# Antibody Fv variants against a bacterial saccharopine dehydrogenase NADP binding domain-containing protein

Target: MKFLVLGAGAQGSACAFDLLQRPEVERVVLADLDVNEPKSFLKPFLGGVLDVLTLDATDHVAVRNAMENVDGVASALPYYFNLDMTRLAIESKSNFCDLGGNTEIVDRQREMTVEAEEQYVSVVPDCGLAPGMVNILAKGEI

Starting Fv, each chain numbered sequentially: VH: EVQLQQSGAELVRPGALVKLSCKASGFSLAFRFLHWVKQRPEQGLEWIGWIHPDMGRTIYDPRFRGKASITADTSSNTAYLQLSSLTSEDAAVYYCATPDPDFPTAIRYWGQGTTLTVSA VL: DIQMTQSPSSLFASLGGKVTITCKASQDILKFLAWFQHKPGKGPRLLIHYPSDSVPGIPSRFSGSGSGRDYSFSISNLEPEDIATYYCLQYSSHKTFGGGTKLEIK

Predicted starting complex, target first:
């Protein structure tokens, strides 16, 4: 399975690391505006299972293109990205989870459940950081 | 209530520089995208760019790079649009606008507009 | 750079009737399209976004649809207050307004 992690801060880097520990994971793409200095604990995986990607989350076309190449997306971006990232994940038929941070946005993401189910896509907003997040994304592929 | 209050009309000379203001109330400008939009009477609406102070980012449409400068002062909850090397093409109404909290990239709330006149 | 082609540039319609305005993008904008009403002396008013989602307080006679490059906006049961200029906005990559449609009602 292949994964995209949006946001290379502390939480996104931790999510990427946890995904890299799983034997079924073929590739993790860690995306942020600045990916020149990955966290030290990720460096052993670069050029193997881990790739980095400079990606602007406000450029929806670029994000859509990145999502089409993976099976699951984990977002550690600020909460105000979560609704648009969910829309893009459903359009790309990629499983999606994020860290929440705003009740009204989470409620709107849950209203997209019918569209997500029609595309066989799992959307899990306000998911706790790994291990819960990783297990949800990995199992959403059935 | 979300409100954007813009500075008053400006009459300026060609080649001059002007700085327009947009004061926000009912929300913190620090955590929102704030957009500037130009409207000429016969030519419709043109997006200039946005600022997001928490992200530390400012983005411009290519047509306005070198013409427009967008800044913000989060302590006064005020955004600014600076226009340089003014010509008759810059005479327009300028709007500031901000998205809904639920849709941070969608523009919803608009200021009343500031009319800029450029005359010799 | 995404170009937006809005049609028609002007419309005449009757009270109680229906009008449809279209916008075509130069590339796929992934449904990130909004529609605005603009009256002289006021800021634009957001009506519809993503391309069919209503904004709170906007009458249900305003509707939007579309996908890919092709989007439509309709006003049914036209009322005198609908006299305005209408704009689409793509917000998928940067922001680009359509050229506008001036609606007049007779």
């Amino acid at each position: 399975m292949k994964f995209l992690v949006l946001g290379a801060g502390a939480q996104g880097s931790a999510c990427a690391f946890d995904l890299l520990q799983r034997p079924e994971v073929e590739r993790v793409v860690l995306a942020d505006l600045d990916v020149n200095e990955p966290k030290s604990f990720l460096k052993p995986f670069l050029g193997g299972v881990l790739d980095v990607l400079t990606l602007d989350a406000t450029d929806h076309v670029a994000v859509r293109n990145a999502m089409e190449n993976v099976d699951g997306v984990a977002s550690a971006l600020p909460y105000y990205f979560n609704l648009d990232m969910t829309r893009l994940a459903i359009e790309s038929k990629s499983n999606f989870c994020d860290l929440g941070g705003n009740t009204e946005i989470v409620d709107r993401q849950r209203e997209m459940t019918v569209e997500a189910e029609e595309q066989y896509v799992s959307v899990v907003p306000d998911c706790g950081l790994a291990p819960g997040m990783v297990n949800i994304l990995a199992k959403g592929e059935i | 209530e979300v409100q954007l209050q813009q500075s008053g009309a400006e009459l300026v000379r060609p080649g001059a520089l002007v700085k327009l203001s947009c004061k926000a109330s009912g929300f913190s400008l620090a955590f929102r995208f704030l957009h500037w939009v130009k409207q000429r009477p016969e030519q419709g609406l043109e997006w200039i760019g946005w600022i997001h102070p928490d992200m530390g980012r400012t983005i411009y449409d290519p047509r306005f790079r070198g013409k427009a400068s967008i800044t913000a002062d989060t302590s006064s909850n005020t955004a600014y649009l600076q226009l340089s090397s003014l010509t008759s093409e810059d005479a327009a109404v300028y709007y500031c606008a901000t998205p809904d909290p639920d849709f941070p990239t969608a523009i919803r709330y608009w200021g009343q507009g500031t009319t800029l006149t450029v005359s010799a | 750079d995404i170009q937006m082609t809005q049609s028609p540039s002007s419309l005449f319609a009757s009270l109680g009737g229906k009008v449809t305005i279209t916008c075509k993008a130069s590339q796929d904008i992934l449904k990130f399209l909004a529609w605005f009403q603009h009256k002289p002396g006021k800021g634009p008013r957001l009506l519809i976004h993503y391309p069919s989602d209503s904004v709170p307080g906007i009458p249900s006679r305003f509707s939007g649809s579309g996908s890919g490059r092709d989007y439509s906006f309709s006003i049914s049961n036209l009322e005198p207050e609908d006299i305005a200029t209408y704009y689409c906005l793509q917000y998928s990559s940067h922001k680009t307004f359509g050229g506008g449609t001036k609606l007049e009602i007779k």

All structures and binding outcomes here come from computer modelling, not from measurement.

## Heavy-chain CDR3 and the light-chain rim

The first variant combines heavy-chain F103W and P104T with light-chain Y50Q. In the parent, F103 rests against target L83 and R108, P104 against target Y80, and Y50 against target R87. Predicted affinity decreases. The Fv docks differently: W103 has no stable partner, T104 meets target L46 and V52, and Q50 hydrogen-bonds to the target V52 backbone. The original residues probably help fix the pose.

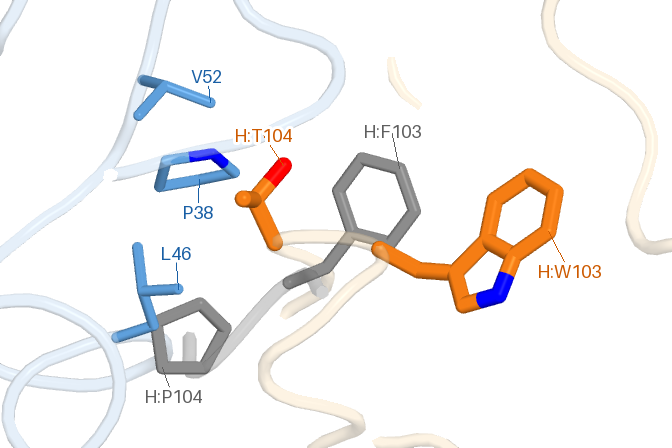
Heavy-chain P104T and F103W near target P38, L46 and V52, with the parent overlaid on the new pose (old side chains gray, new orange, target blue). In every panel, a dashed line is a polar contact in that particular model; the description keeps to bonds found in a majority of the models.

Light-chain L30K and Y50G come next, replacing a leucine that touches target V61 and R64 and the tyrosine on target R87. Predicted affinity decreases sharply, and no reliable pose emerges. Lysine may be repelled by R64, while glycine leaves no side chain to cover R87.

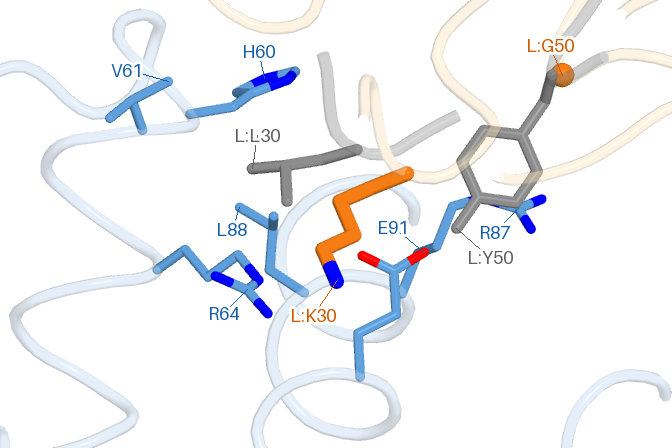
Light-chain L30K and Y50G with target V61, R64 and R87.

Light-chain Y50L is paired with S93T, at a serine that only grazes target D59. This variant is a much poorer predicted binder, with no dependable placement. Since S93 contributes little contact, the likelier cause is losing the ring that lies against target R87.

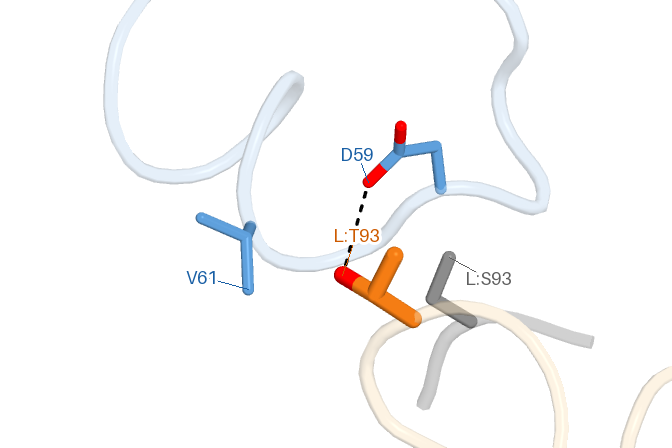
Light-chain S93T beside target D59 and V61.

Heavy-chain H52L, D102I and F103Q accompany light-chain L30E. H52 touches target Y80, D102 sits against the like-charged target E104, F103 contacts target L83 and R108, and L30 covers target V61 and R64. Predicted affinity decreases greatly, and the docking is uncertain. Any relief of charge repulsion may be outweighed by lost ring and nonpolar packing.

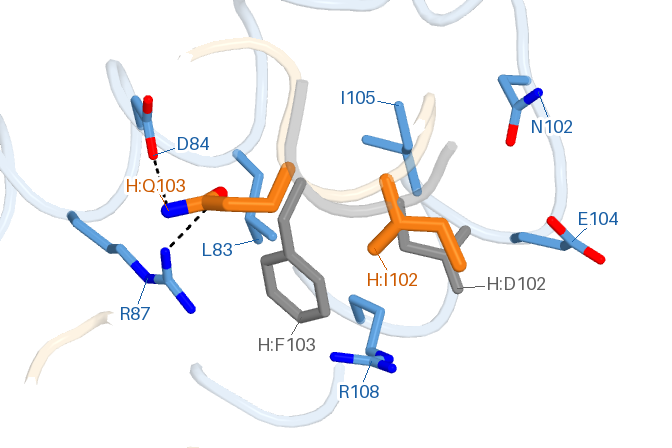
Heavy-chain D102I and F103Q near target L83, E104 and R108.

Heavy-chain P104F joins light-chain K31Y and F32Y. P104 lies on target Y80, K31 forms a salt bridge with target E91, and F32 nestles among target H60, D84, R87 and L88. Predicted affinity is essentially unchanged. F104 makes no lasting contact, Y31 leans on E91, and Y32 touches H60 and hydrogen-bonds to D84. Heavy-chain F33 gains target F81, while salt bridges to target D56, R64 and R87 also disappear. Gains and losses may cancel, and the parent is kept.

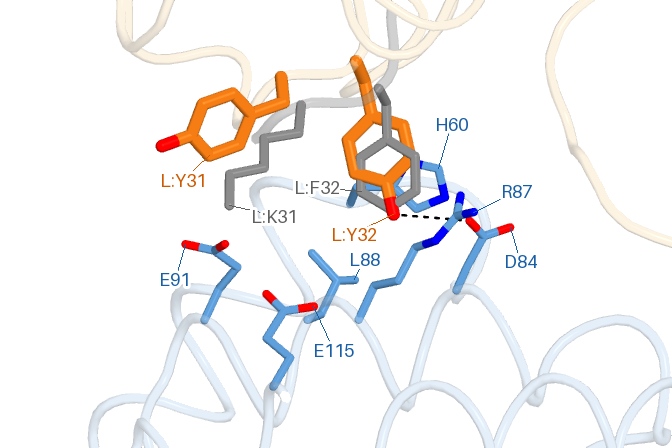
Light-chain K31Y and F32Y among target H60, D84, R87 and E91.

Light-chain K31F and Y50L replace the partners of target E91 and R87, respectively. The result is a far poorer predicted binder that lacks a trustworthy pose. Losing the lysine was tolerated in the previous variant, so suspicion falls on Y50L, although phenylalanine beside an acid could also cost something.

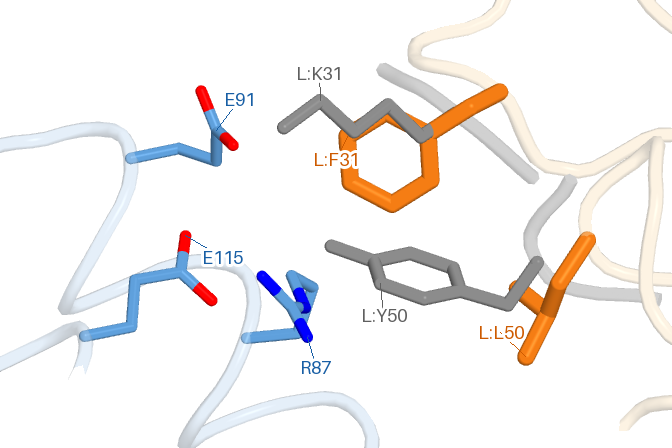
Light-chain K31F and Y50L with target R87 and E91.

## Around target D59 and H60, and toward R108

Heavy-chain T105L is combined with light-chain S93K. T105 touches target H60 and hydrogen-bonds to target D84, while S93 scarcely reaches target D59. Predicted affinity increases. L105 keeps the H60 contact without the hydrogen bond, and K93 lies against D59 in a new salt bridge. The long, positive side chain plausibly suits this acid, though either mutation could be responsible. Both pass into the new parent.

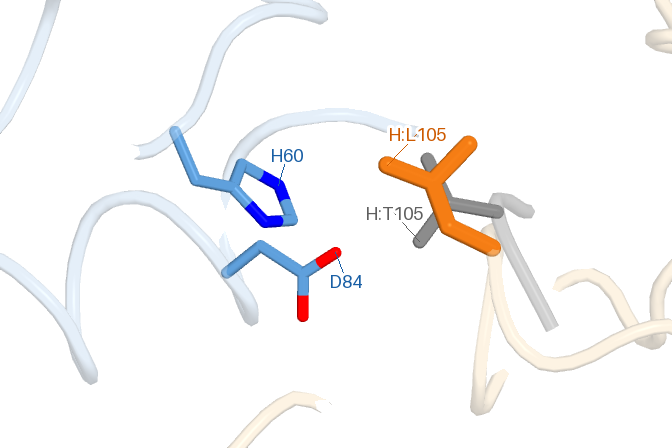
Heavy-chain T105L with target H60 and D84.

Heavy-chain L105S and light-chain L30M alter two leucines that contact target H60, with L30 also touching target V61 and R64. This variant is a poorer predicted binder. M30 keeps those contacts and reaches target E91, but S105 loses steady contact, and heavy-chain D102 loses the salt bridge it makes with target R108 in the parent. Serine may be too small to fill the space beside H60.

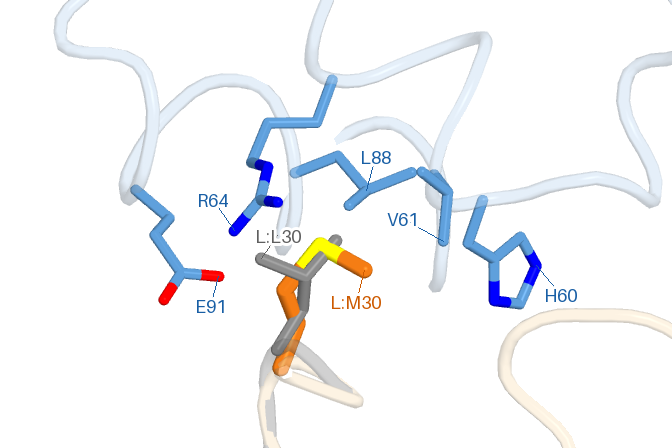
Light-chain L30M among target H60, V61, R64 and E91.

Heavy-chain F31Y and L105I come with light-chain D28N and Y91K. F31 has no regular partner, L105 touches target H60, D28 skims target V61 and R64, and Y91 makes a backbone hydrogen bond with H60. Predicted affinity decreases markedly. Y31 and N28 stay peripheral and K91 preserves the hydrogen bond, but I105 shifts to target D84. Heavy-chain F33 leaves target T58, and heavy-chain D102 trades its target R108 salt bridge for contact with target E104. Altered branching at 105 or the missing ring at 91 may displace the loops.

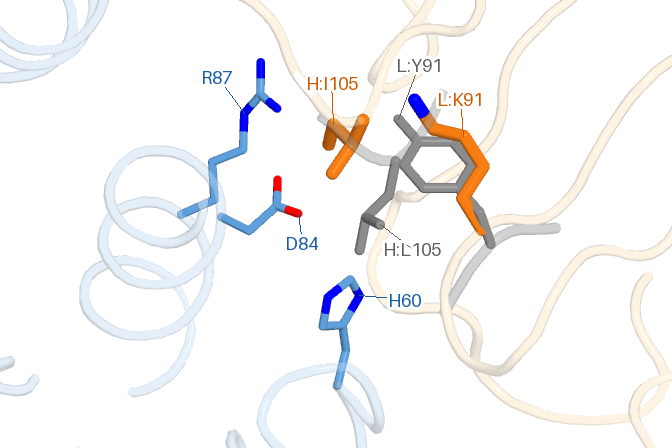
Heavy-chain L105I and light-chain Y91K near target H60, D84 and R87.

The next mutations are heavy-chain D102L and light-chain Y50N. D102 lies near target E104, touches target I105 and pairs with target R108, while Y50 rests on target R87. Predicted affinity decreases. L102 contacts E104 and makes a backbone hydrogen bond with R108, and N50 still reaches R87. Heavy-chain L105 gains target D84, but light-chain F32 loses it, heavy-chain F103 leaves target L83, and the light-chain K31 salt bridge to target E91 breaks. Such scattered changes suggest a subtly shifted fit.

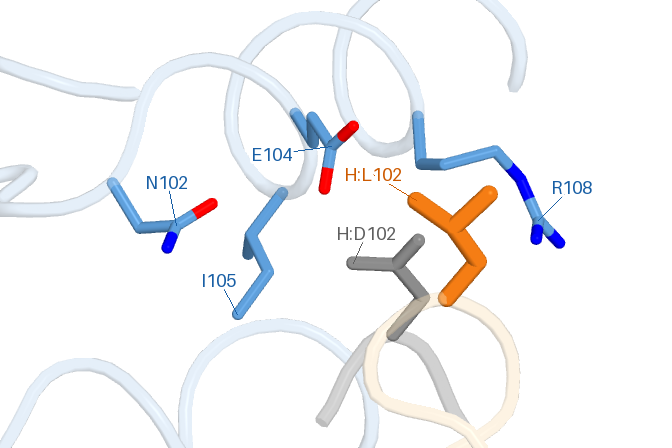
Heavy-chain D102L beside target E104, I105 and R108.

Heavy-chain F31L, P101S and L105I are tested with light-chain S92R. F31 makes no consistent contact, P101 brushes target I105, L105 touches target H60, and S92 hydrogen-bonds to H60 backbone to backbone. The variant is a much poorer predicted binder, and its pose is unresolved. Arginine may crowd the close approach to H60, and isoleucine at 105 is again a suspect.

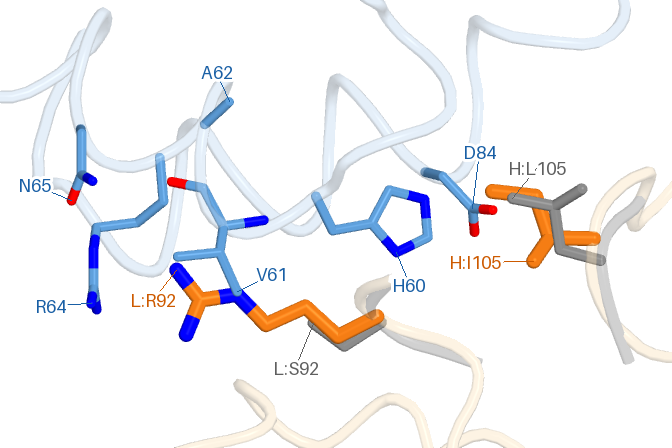
Light-chain S92R and heavy-chain L105I, overlaid on the parent's pose, near target H60, V61, R64 and D84.

Heavy-chain F31H and P101E with light-chain S92A revisit the unengaged F31, the proline near target I105 and the serine bonded to the target H60 backbone. This combination is a better predicted binder and becomes the parent. H31 remains without a steady partner, E101 lightly touches target Y79, Y80, N102 and I105, and A92 retains the backbone bond, which needs no serine hydroxyl. These modest contact changes do not clearly explain the gain.

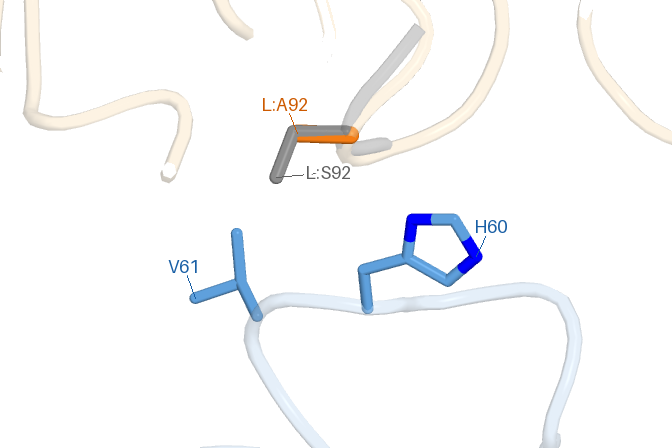
Light-chain S92A beside target H60 and V61.

## Light-chain CDR1 and heavy-chain CDR2 and CDR3

Light-chain L30I, F32L and D53L change the leucine on target V61 and R64, the ring among target H60, D84 and L88, and the aspartate paired with target R87. Predicted affinity decreases steeply, and the model settles on no credible pose. Leucine can provide neither a broad aromatic face nor a countercharge for arginine, so several losses may add up.

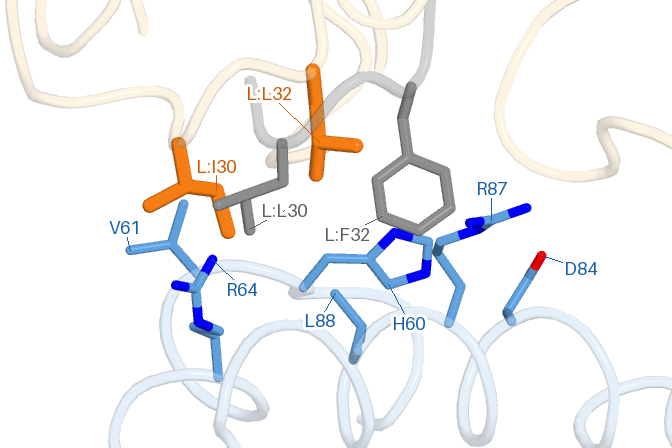
Light-chain L30I and F32L with target H60, V61, R64 and L88.

Heavy-chain D102A is combined with light-chain L30Q and K93N. D102 pairs with target R108 near target E104, L30 touches target V61 and R64, and K93 pairs with target D59. A far poorer predicted binder results. A102 and N93 barely reach the target, and Q30 keeps only R64. Heavy-chain F33 gains target F81, and light-chain F32 and Y91 regain target R87 and H60, respectively. These apparently cannot make up for the lost salt bridges and V61 packing.

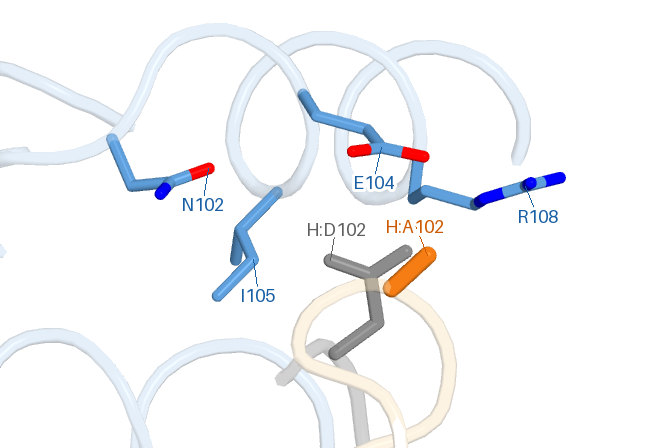
Heavy-chain D102A near target E104, I105 and R108.

Heavy-chain R57K, F103A and L105I accompany light-chain D28S. R57 touches target L33 and forms a salt bridge with target D56, F103 now only skims target R87 and R108, L105 contacts target T58 and H60, and D28 grazes target V61. Predicted affinity decreases. K57 keeps L33 but loses D56, A103 has no stable contact, and I105 and S28 behave like their predecessors. Although heavy-chain F33 gains target F81 and light-chain Y91 bonds to H60, the shorter reach at 57 and 103 may cost more.

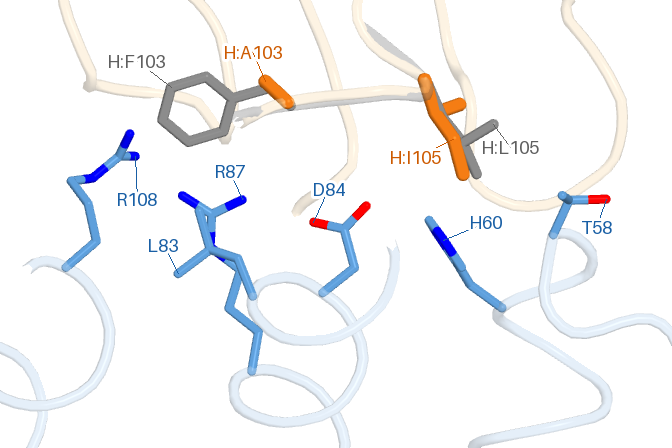
Heavy-chain L105I and F103A with target T58, H60, R87 and R108.

Heavy-chain P53H, D54H, M55L and D102A are made together. P53 and D54 have no steady partners, M55 lies on target F81, and D102 sits between attraction to target R108 and repulsion from target E104. Predicted affinity increases, and all four mutations are kept. H53 stays unengaged, H54 brushes target Y80, L55 maintains the nonpolar contact with F81, and A102 lightly touches target L83, I105 and R108. Removing acids near an acidic surface may help, but D102A also appeared in a much poorer predicted binder, so it cannot be credited alone.

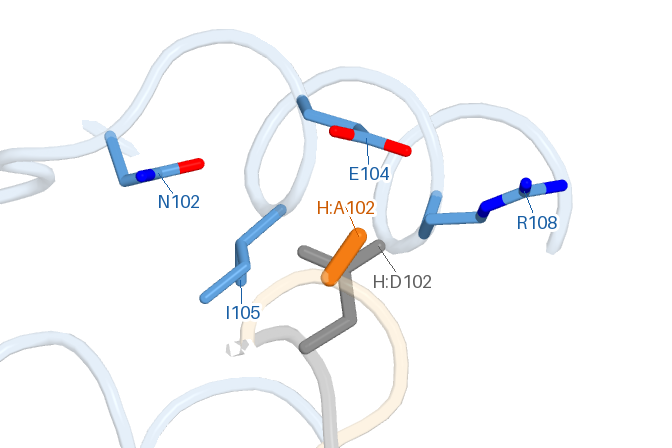
Heavy-chain D102A with target N102, E104, I105 and R108.

## The resulting interface

This last variant is the best overall, a far better predicted binder than the starting Fv, with a confidently modelled interface. It carries heavy-chain F31H, P53H, D54H, M55L, P101E, D102A and T105L, plus light-chain S92A and S93K.

Final Fv: VH: EVQLQQSGAELVRPGALVKLSCKASGFSLAHRFLHWVKQRPEQGLEWIGWIHHHLGRTIYDPRFRGKASITADTSSNTAYLQLSSLTSEDAAVYYCATPDEAFPLAIRYWGQGTTLTVSA VL: DIQMTQSPSSLFASLGGKVTITCKASQDILKFLAWFQHKPGKGPRLLIHYPSDSVPGIPSRFSGSGSGRDYSFSISNLEPEDIATYYCLQYAKHKTFGGGTKLEIK

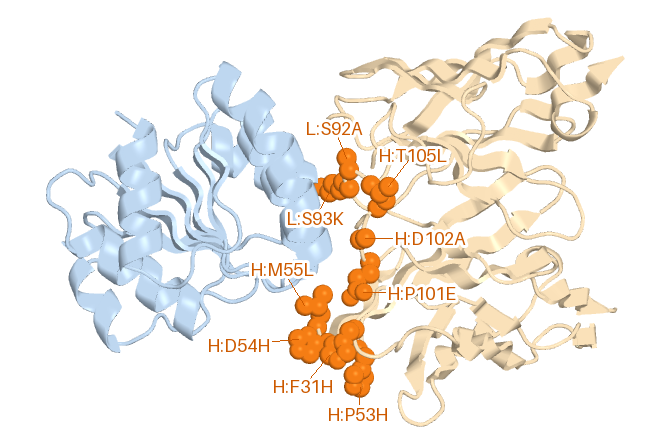
The whole final complex, with the target pale blue, the binder pale orange and mutated side chains as orange spheres.

The predictions favor rings and nonpolar side chains over target T58 and Y79 to F81. Heavy-chain F33 and W50 cover T58; F33, H52 and P104 meet Y80; and L55 lies on F81. Heavy-chain E101 hydrogen-bonds to Y79 in the final model, while heavy-chain F103 rests on target R108.

On the light chain, they favor leucine at 30 against target V61 and R64, an aromatic at 32 by target H60 and D84, tyrosine at 50 on target R87, and a small residue at 92, whose backbone meets H60. Complementary charges surround these contacts: heavy-chain R57 with target D56, and light-chain K93, K31 and D53 with target D59, E91 and R87, respectively.

The predictions argue against replacing light-chain L30 or Y50, or heavy-chain F103 or L105, although L105 makes no clear contact in the final model. Every variant that does so is a poorer predicted binder than its parent. Because mutations always came in groups, these are recurring patterns rather than isolated effects.